A lysine on one helix of the target, a Flavobacterium plasmid stabilization system protein, is met by both chains of the starting antibody Fv. All structures and binding outcomes here are computed predictions, not laboratory measurements.

Target: MRAKVKFALHVKQDIKQATTWYNQAQKGLGTRFFKNIKEEINFIANQPECFQIRYETIHVAVIKIFPYTIHYQFLKSENTIIILGVFHTSIHPEKWTKRL

Starting design: VH: QVQLVQSGAEVKKPGSSVKVSCKASGGTFSKDDINWVRQAPGQGLEWMGGIDILFRQTNYAQKFQGRVTITADKSTSTAYMELSSLRSEDTAVYYCARGEETTMGLGYYLGVWGQGTTVTVSS VL: QSVLTQPPSASGTPGQRVTISCSGSSSNTVFLGFNWYQQLPGTAPKLLIYDDDERPSGVPDRFSGSKSGTSASLAISGLQSEDEADYYCAAQDILTNDRVFGGGIKLTVL

Structure prediction before any mutation:
């Protein structure tokens, strides 16, 4: 059964910032980025335990085409995923926990 | 199927407070996101705030910050909105509504609405 | 100074196609798309369109939504007298998580 999806406060802003950056780099590229983010979130919601827990209780999903990862928690008893971060793969792990 | 049933109409004096209830039936209240929206006579819809019951987190529109308090009681499956320091311009129909996130997880809409509670503030 | 701006009224005749508009003033408000609500006289609002163009179950396909830039449109084809209502566009502000409504548009069916 598909999990309910919730977002930490800053995450939607971060997605918009990355989308804007890619669109400025190449016309239409940010649109592709945004589509890939949505598709990956939908995949996580259908298969929340598919990705390994990387730190604390947080799973990390890799986006295939773009150098970004999606960081989330799965609340199994509530069948709910919490999207905690969408980070560029070059960002130092210490910054992940500060932004969470 | 989720239904939201609100408390009855209220007549209040300026300077007082009102507390409107919103009882949920069907579905799982503890995971709900309940919003409050008001509508003054002849006016549009105005979002007041909401509560994420799972995380016990509230978010209030700036206009109502300091005057509105939104709470929930899981044991009775009831959300509450209390508006203080009432004025005549607070005369409105007050709706509760259940928020839904879309399947892609980025969109949000108010899918289930209560019947509305008329609050009249007069001296 | 509404963040979502709608004309105050529109009209059409039965069978006609009518288009209702909504303009956003900020990319932060419109980034995640638009919803539309119908409010029949004396009733609570009802969700009509979400995510710009998606219809919930039970909404006839003569209602359609679209988005262009920071603006949204609701089209109603085969206009019926029962469509006489107030129509609100809505969005969420990604900075504040506020839910934002347009001022509403009164549709009259002549």
């Amino acid at each position: 059964m598909r999990a309910k999806v919730k977002f930490a406060l800053h995450v939607k802003q971060d997605i918009k910032q990355a989308t804007t950056w890619y669109n400025q780099a190449q016309k239409g590229l940010g649109t592709r980025f945004f589509k890939n983010i949505k598709e990956e979130i939908n995949f996580i919601a259908n298969q929340p335990e598919c990705f390994q827990i990387r730190y604390e209780t947080i799973h990390v999903a890799v986006i295939k085409i773009f150098p970004y990862t999606i960081h989330y928690q799965f609340l199994k008893s509530e069948n709910t995923i919490i999207i905690l971060g969408v980070f560029h793969t070059s960002i130092h792990p210490e910054k992940w926990t500060k932004r969470l | 199927q989720v239904q939201l049933v609100q408390s009855g109409a209220e007549v209040k004096k300026p300077g007082s407070s009102v507390k409107v209830s919103c009882k949920a039936s069907g579905g799982t209240f503890s995971k709900d996101d309940i919003n409050w929206v008001r509508q003054a006579p002849g006016q549009g819809l105005e979002w007041m705030g909401g509560i994420d019951i799972l995380f016990r987190q509230t978010n209030y529109a700036q206009k109502f910050q300091g005057r509105v308090t939104i709470t929930a009681d899981k044991s009775t499956s009831t959300a509450y909105m209390e508006l203080s320091s009432l004025r005549s311009e607070d005369t409105a129909v007050y709706y509760c509504a259940r928020g839904e996130e879309t399947t892609m997880g980025l969109g949000y809409y108010l899918g289930v609405w209560g019947q509305g509670t008329t609050v009249t503030v007069s001296s | 100074q509404s963040v979502l701006t709608q004309p105050p009224s529109a009209s059409g005749t039965p069978g006609q196609r009518v288009t209702i508009s909504c303009s956003g003033s900020s990319s932060n408000t419109v980034f995640l798309g638009f919803n539309w609500y119908q409010q029949l006289p004396g009733t609570a609002p009802k969700l009509l369109i979400y995510d710009d163009d998606e219809r919930p179950s039970g909404v006839p396909d003569r209602f359609s939504g679209s988005k262009s830039g920071t603006s949204a449109s609701l089209a109603i084809s085969g206009l019926q007298s029962e469509d006489e209502a107030d129509y609100y566009c809505a969005a969420q502000d990604i900075l504040t998580n506020d839910r934002v409504f347009g001022g509403g548009i009164k549709l009259t069916v002549l």

That lysine is Lys12. Numbering runs sequentially along each chain, not by an antibody scheme, and three-letter names without a chain label belong to the target.

Round 1 changes heavy-chain glycine 105 to aspartate, light-chain glutamate 54 to lysine and light-chain glutamine 92 to glutamate. The glycine grazes Val5 and Phe7, glutamate 54 has no lasting contact, and the glutamine hydrogen-bonds to Lys12. Predicted affinity holds level, so the starting design remains the current lead. Light-chain Glu92 salt-bridges Lys12, perhaps offset by lost hydrogen bonds to Gln13 and Lys16.

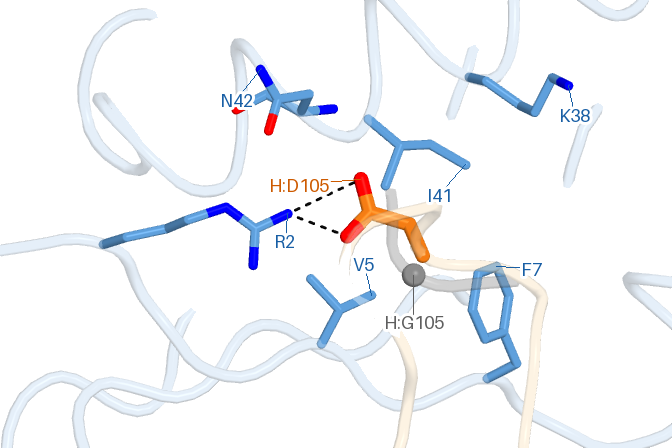
Heavy-chain glycine 105 (gray) to aspartate (orange), with target Val5, Phe7 and Lys38 (blue). The close-ups each come from a single predicted structure, whose polar contacts are dashed; the text follows the consensus of the predictions, so the two can differ.

Round 2 takes heavy-chain leucine 54 to tyrosine, light-chain phenylalanine 31 to histidine and light-chain asparagine 97 to arginine. The leucine meets Glu78, the phenylalanine covers Ile15, Lys16, Thr19 and Phe34, and the asparagine is unengaged. Predicted affinity falls steeply. No reliable pose emerges, so contacts cannot explain why.

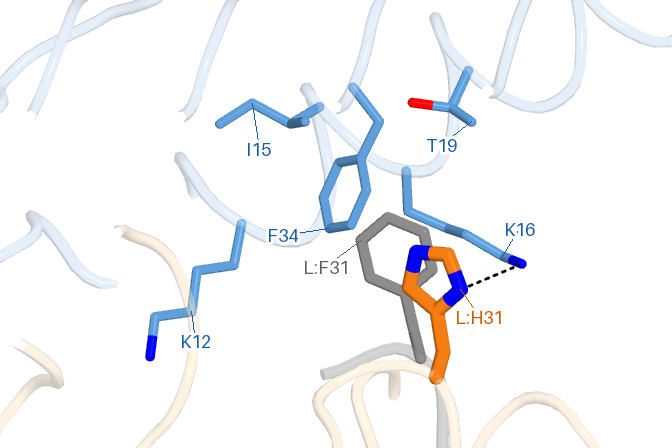
Light-chain phenylalanine 31 to histidine, near Ile15 and Phe34.

Round 3 combines heavy-chain glycine 105 to asparagine, heavy-chain leucine 106 to valine and light-chain serine 27 to leucine. The original leucine lies among Phe7, Lys12, Phe34 and Lys38, its backbone hydrogen-bonded to Lys12; the serine bonds to Lys16. The modelled interface deteriorates badly. Valine keeps the same neighbours, but both hydrogen bonds disappear, a plausible cost.

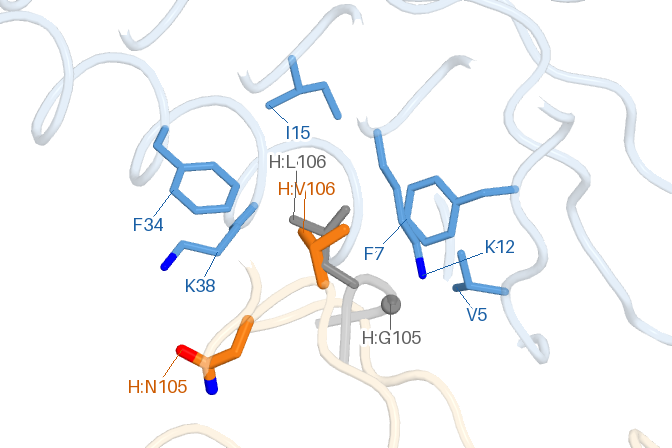
Heavy-chain leucine 106 to valine and glycine 105 to asparagine, near Phe7 and Phe34.

Round 4 changes heavy-chain aspartate 52 to glutamate, heavy-chain threonine 103 to asparagine and light-chain isoleucine 94 to alanine. The originals respectively salt-bridge Lys6, bond through backbone to Arg2, and cover Lys12, Gln13 and Lys16. The variant comes out behind in the prediction. Asparagine adds Arg2 packing, but the longer acid loses the salt bridge and alanine packs only against Lys16; either loss could matter.

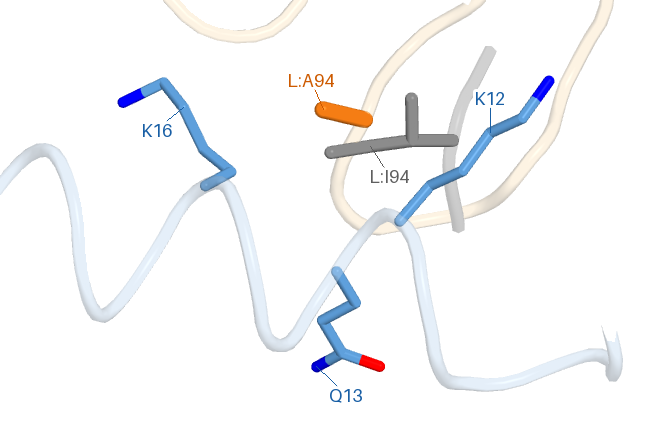
Light-chain isoleucine 94 to alanine, near Gln13 and Lys16.

Round 5 makes three light-chain mutations: serine 27 to arginine, isoleucine 94 to proline and leucine 95 to isoleucine. All three originals touch the Lys12 helix, the leucine at Gln13. The set is predicted to destabilize the complex greatly. Arginine leaves Lys16 and proline covers less of the helix, which probably contributes.

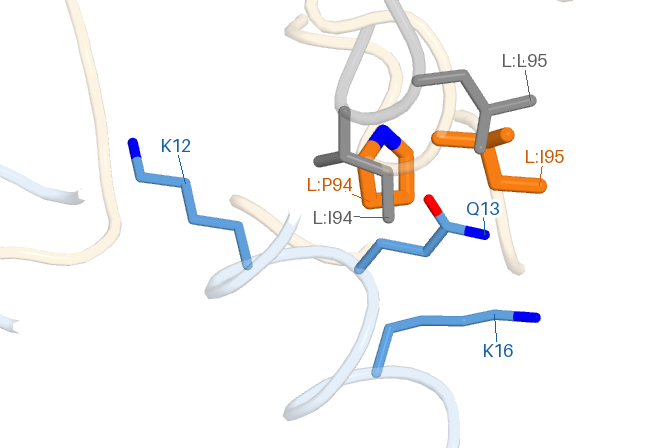
Light-chain isoleucine 94 to proline and leucine 95 to isoleucine, near Gln13.

Round 6 pairs light-chain asparagine 28 to aspartate with light-chain leucine 95 to tyrosine, replacing partners of Lys16 and Gln13. Predicted affinity hardly moves. Tyrosine still meets Gln13, and aspartate's new salt bridge to Lys16 may merely compensate for the hydrogen bond that light-chain Ser27 loses.

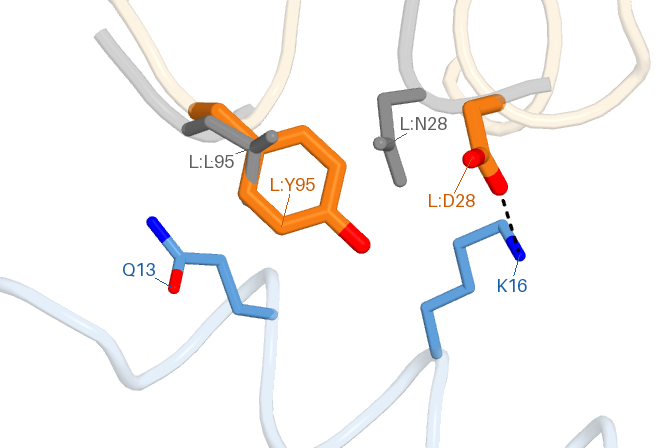
Light-chain asparagine 28 to aspartate and leucine 95 to tyrosine, near Lys16 and Gln13.

Round 7 takes heavy-chain arginine 98 to lysine, heavy-chain leucine 106 to arginine and light-chain phenylalanine 31 to proline. The first position has no regular partner; the other two share Phe34. The variant comes out far behind in the prediction. Its pose is uncertain, though removing two hydrophobic groups from one patch is a likely cause.

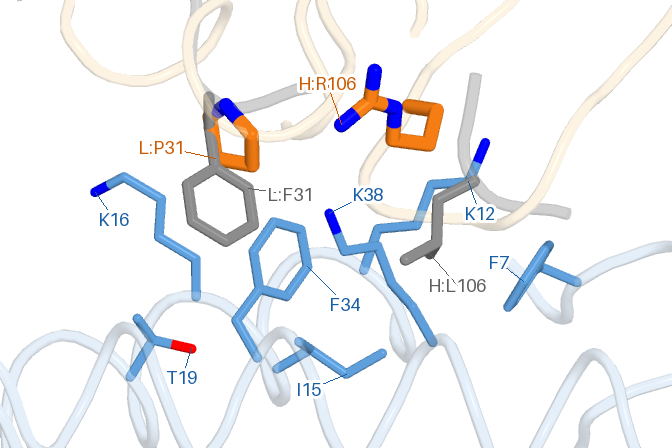
Heavy-chain leucine 106 to arginine and light-chain phenylalanine 31 to proline, overlaid on the earlier pose near Phe34.

Round 8 changes heavy-chain phenylalanine 55 to glutamate and light-chain phenylalanine 31 to aspartate. One ring rests against Lys6, Leu75 and Ile82, the other on the patch around Ile15. Predicted affinity falls sharply. Glutamate retains only Ile82 and aspartate salt-bridges Lys16, apparently a poor exchange for buried nonpolar surface.

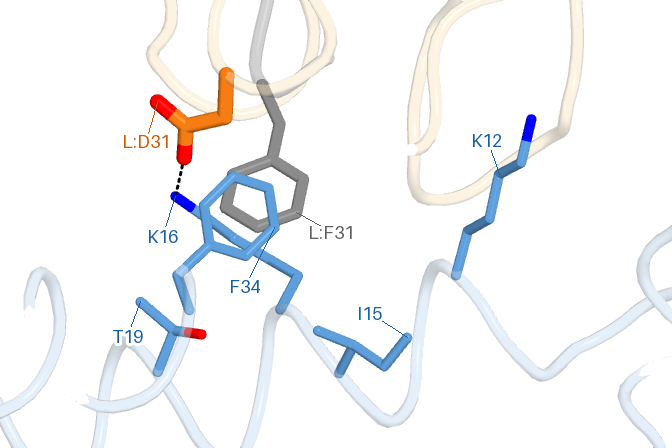
Light-chain phenylalanine 31 to aspartate, near Ile15 and Lys16.

Round 9 brings heavy-chain lysine 31 to tyrosine, light-chain phenylalanine 31 to valine and light-chain glutamine 92 to tryptophan, at contacts with Glu78, the Ile15 patch and Lys12 respectively. The modelled interface deteriorates severely. No dependable pose explains this, but every variant lacking that phenylalanine has fared badly, always alongside other mutations.

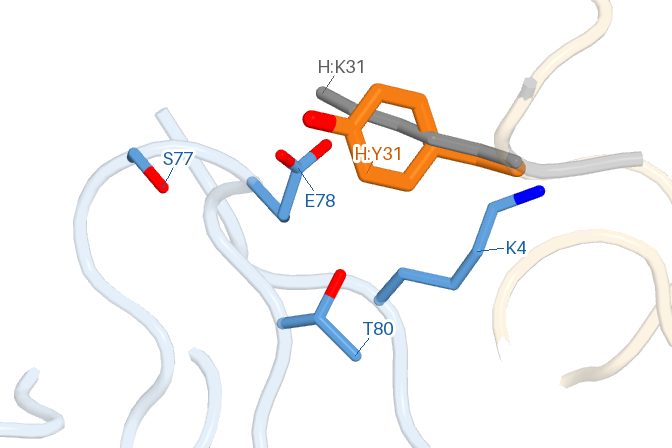
Heavy-chain lysine 31 to tyrosine, overlaid on the earlier pose near Glu78.

Round 10 combines heavy-chain glutamate 101 to alanine, heavy-chain glycine 105 to arginine and light-chain leucine 95 to aspartate. The first two originals brush Val5 and Phe7; the leucine leans on Gln13. Predicted affinity falls a long way. Aspartate only skims Gln13, and arginine sits near Lys38, where like charges may repel.

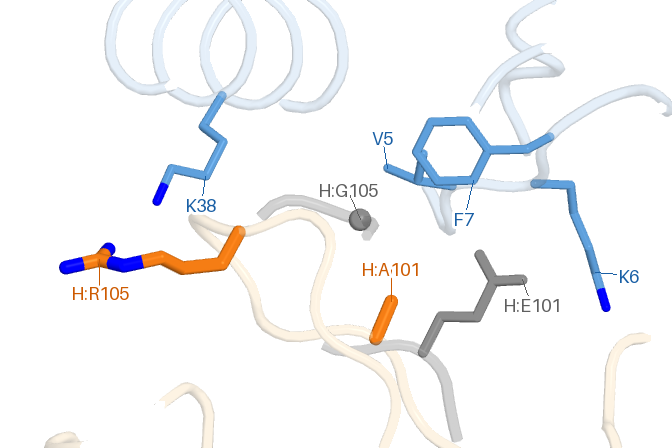
Heavy-chain glutamate 101 to alanine and glycine 105 to arginine, near Val5 and Lys38.

Round 11 alters two hydrogen-bond partners of Lys12: heavy-chain leucine 106 to isoleucine and light-chain glutamine 92 to tryptophan. The pair is predicted to destabilize the complex. Isoleucine keeps its backbone bond to Lys12 but stops packing there, while tryptophan packs without bonding, probably leaving the lysine's charge less well satisfied.

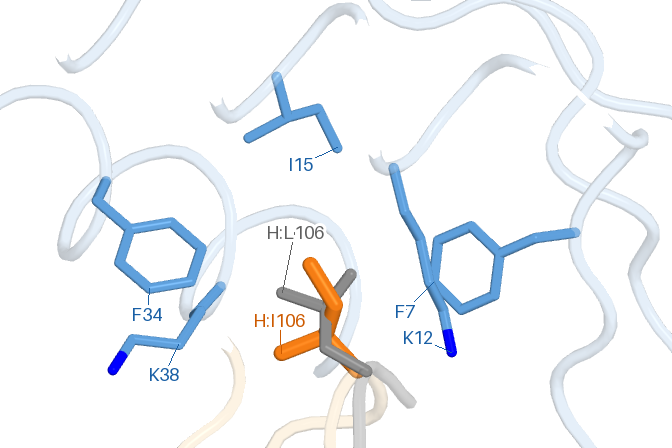
Heavy-chain leucine 106 to isoleucine, near Lys12 and Phe34.

Round 12 changes heavy-chain phenylalanine 55 to leucine, at Lys6, Leu75 and Ile82, and light-chain leucine 32 to tryptophan, at Lys12. Predicted affinity falls. Tryptophan adds Ile15 and Phe34, but the new leucine retains only Ile82 and a hydrogen bond to Gln13 breaks, possibly because the bulky ring shifts the fit.

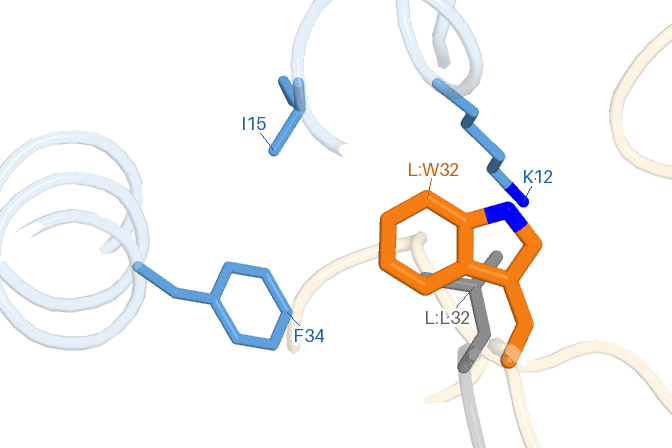
Light-chain leucine 32 to tryptophan, near Lys12, Ile15 and Phe34.

Round 13 takes heavy-chain glutamine 57 to arginine, heavy-chain threonine 103 to isoleucine and light-chain isoleucine 94 to valine. The glutamine is unengaged, the threonine's backbone bonds to Arg2, and the old isoleucine spans Lys12, Gln13 and Lys16. Predicted affinity rises, and all three mutations enter the current lead. Arginine brushes Phe7, Ala8 and Leu9, heavy-chain Ile103 lies against Arg2 and Asn42, and valine keeps both lysines. Broader coverage may explain the gain, though no mutation is isolated.

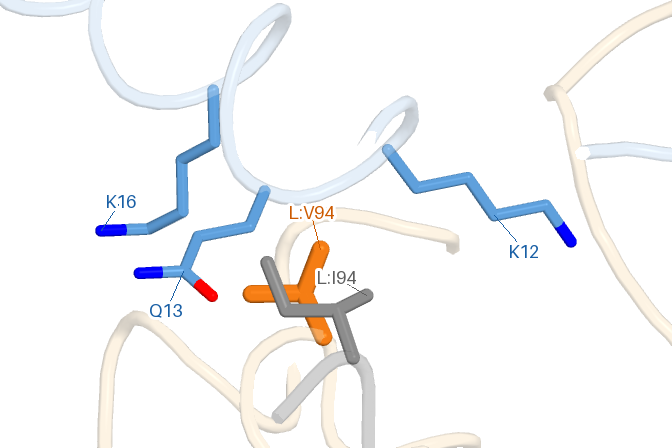
Light-chain isoleucine 94 to valine, near Lys12 and Lys16.

Round 14 pairs heavy-chain phenylalanine 55 to leucine with light-chain glutamine 92 to glutamate. In the current lead, the ring touches Lys6 and Ile82 and the glutamine hydrogen-bonds to Lys12. The modelled interface improves, and both are carried forward. Leucine keeps both neighbours, while glutamate packs against Lys12 and salt-bridges it. Charge pairing plausibly helps, but each mutation appeared earlier without a gain, so context seems to matter.

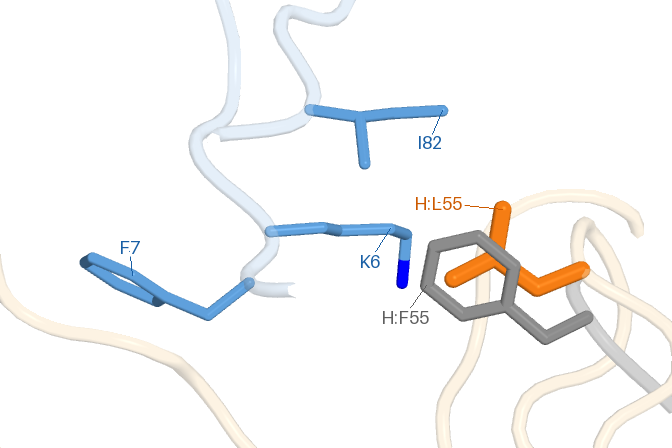
Heavy-chain phenylalanine 55 to leucine, near Lys6 and Ile82.

Round 15 changes heavy-chain lysine 31 to threonine, heavy-chain glutamate 101 to leucine and light-chain leucine 95 to serine. The lysine bonds to Lys6 and Glu78, the glutamate now salt-bridges Lys12, and the old leucine meets Gln13. The prediction is about even, and nothing is adopted. Threonine's new hydrogen bonds to Lys4 may balance looser Gln13 contact and lost salt bridges to Lys12 and Lys6.

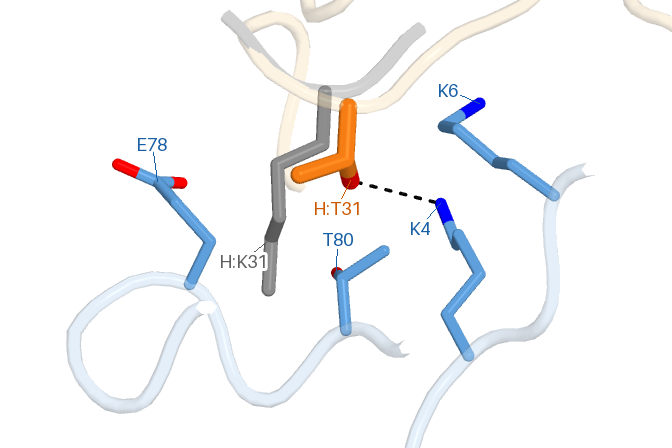
Heavy-chain lysine 31 to threonine, near Lys4 and Glu78.

Round 16 combines heavy-chain glutamate 101 to leucine, at Val5, Phe7 and Lys12, with light-chain asparagine 28 to aspartate, at Lys16. Predicted affinity is essentially unchanged, and the current lead stands. Leucine preserves the packing against Val5 and Phe7, and a salt bridge gained at Lys16 perhaps offsets those lost at Lys12 and Lys6.

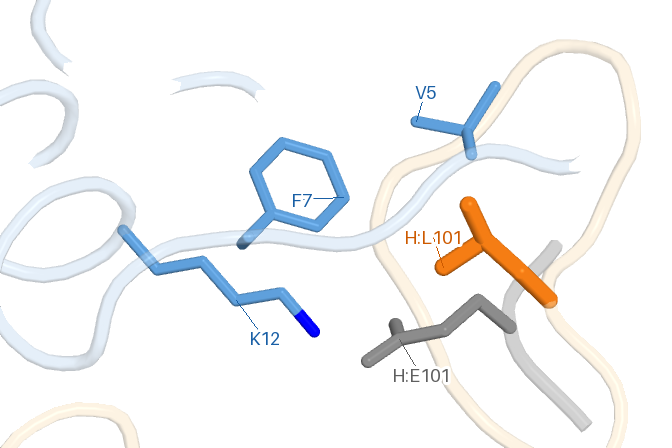
Heavy-chain glutamate 101 to leucine, near Val5, Phe7 and Lys12.

Round 17 makes heavy-chain mutations of serine 30 to histidine and isoleucine 103 to valine. The serine grazes Glu78; the isoleucine now covers Arg2, Val5, Ile41 and Asn42. The variant roughly ties in the prediction and is not kept. Histidine hydrogen-bonds to Glu78 and valine retains the same partners, suggesting that a smaller branched group can serve.

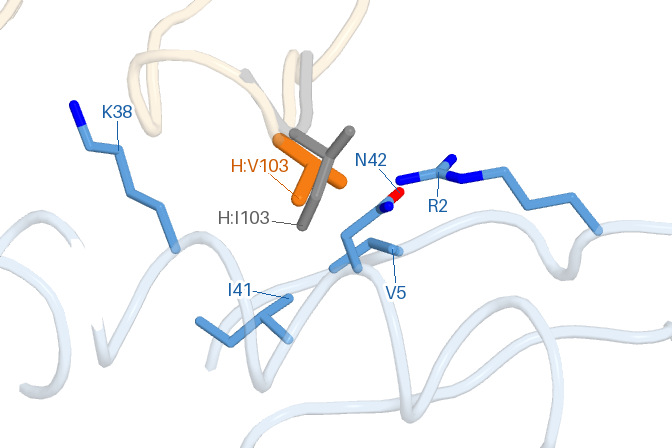
Heavy-chain isoleucine 103 to valine, near Val5 and Ile41.

The best design comes from round 14, with predicted affinity far above the start and a confidently modelled interface. It carries heavy-chain Leu55, Arg57 and Ile103 with light-chain Glu92 and Val94.

Final design: VH: QVQLVQSGAEVKKPGSSVKVSCKASGGTFSKDDINWVRQAPGQGLEWMGGIDILLRRTNYAQKFQGRVTITADKSTSTAYMELSSLRSEDTAVYYCARGEETIMGLGYYLGVWGQGTTVTVSS VL: QSVLTQPPSASGTPGQRVTISCSGSSSNTVFLGFNWYQQLPGTAPKLLIYDDDERPSGVPDRFSGSKSGTSASLAISGLQSEDEADYYCAAEDVLTNDRVFGGGIKLTVL

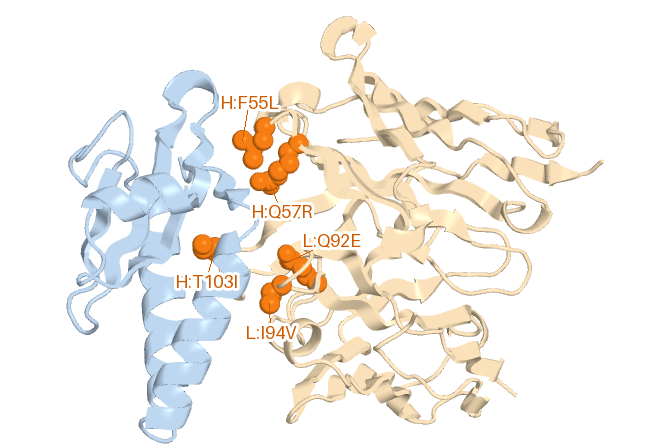
The final complex, with the target pale blue, the binder pale orange and mutated side chains as orange spheres.

The predictions favor hydrophobic cover with polar partners for the target's lysines. Heavy-chain Leu106 and light-chain Phe31 cover the surface formed by Phe7, Ile15 and Phe34. Isoleucine or valine suits heavy-chain 103 and light-chain 94, and a nonpolar side chain at heavy-chain 55 suits Ile82. Heavy-chain Asp52 pairs with Lys6, light-chain Glu92 with Lys12, and small polar residues at light-chain 27 and 28 with Lys16.

With the caution that mutations always came in groups, the predictions disfavor replacing light-chain Phe31 or heavy-chain Leu106, putting alanine or proline at light-chain 94, and placing tryptophan at light-chain 32 or 92. They appear to favor an added salt bridge only when the surrounding packing and hydrogen bonds largely survive.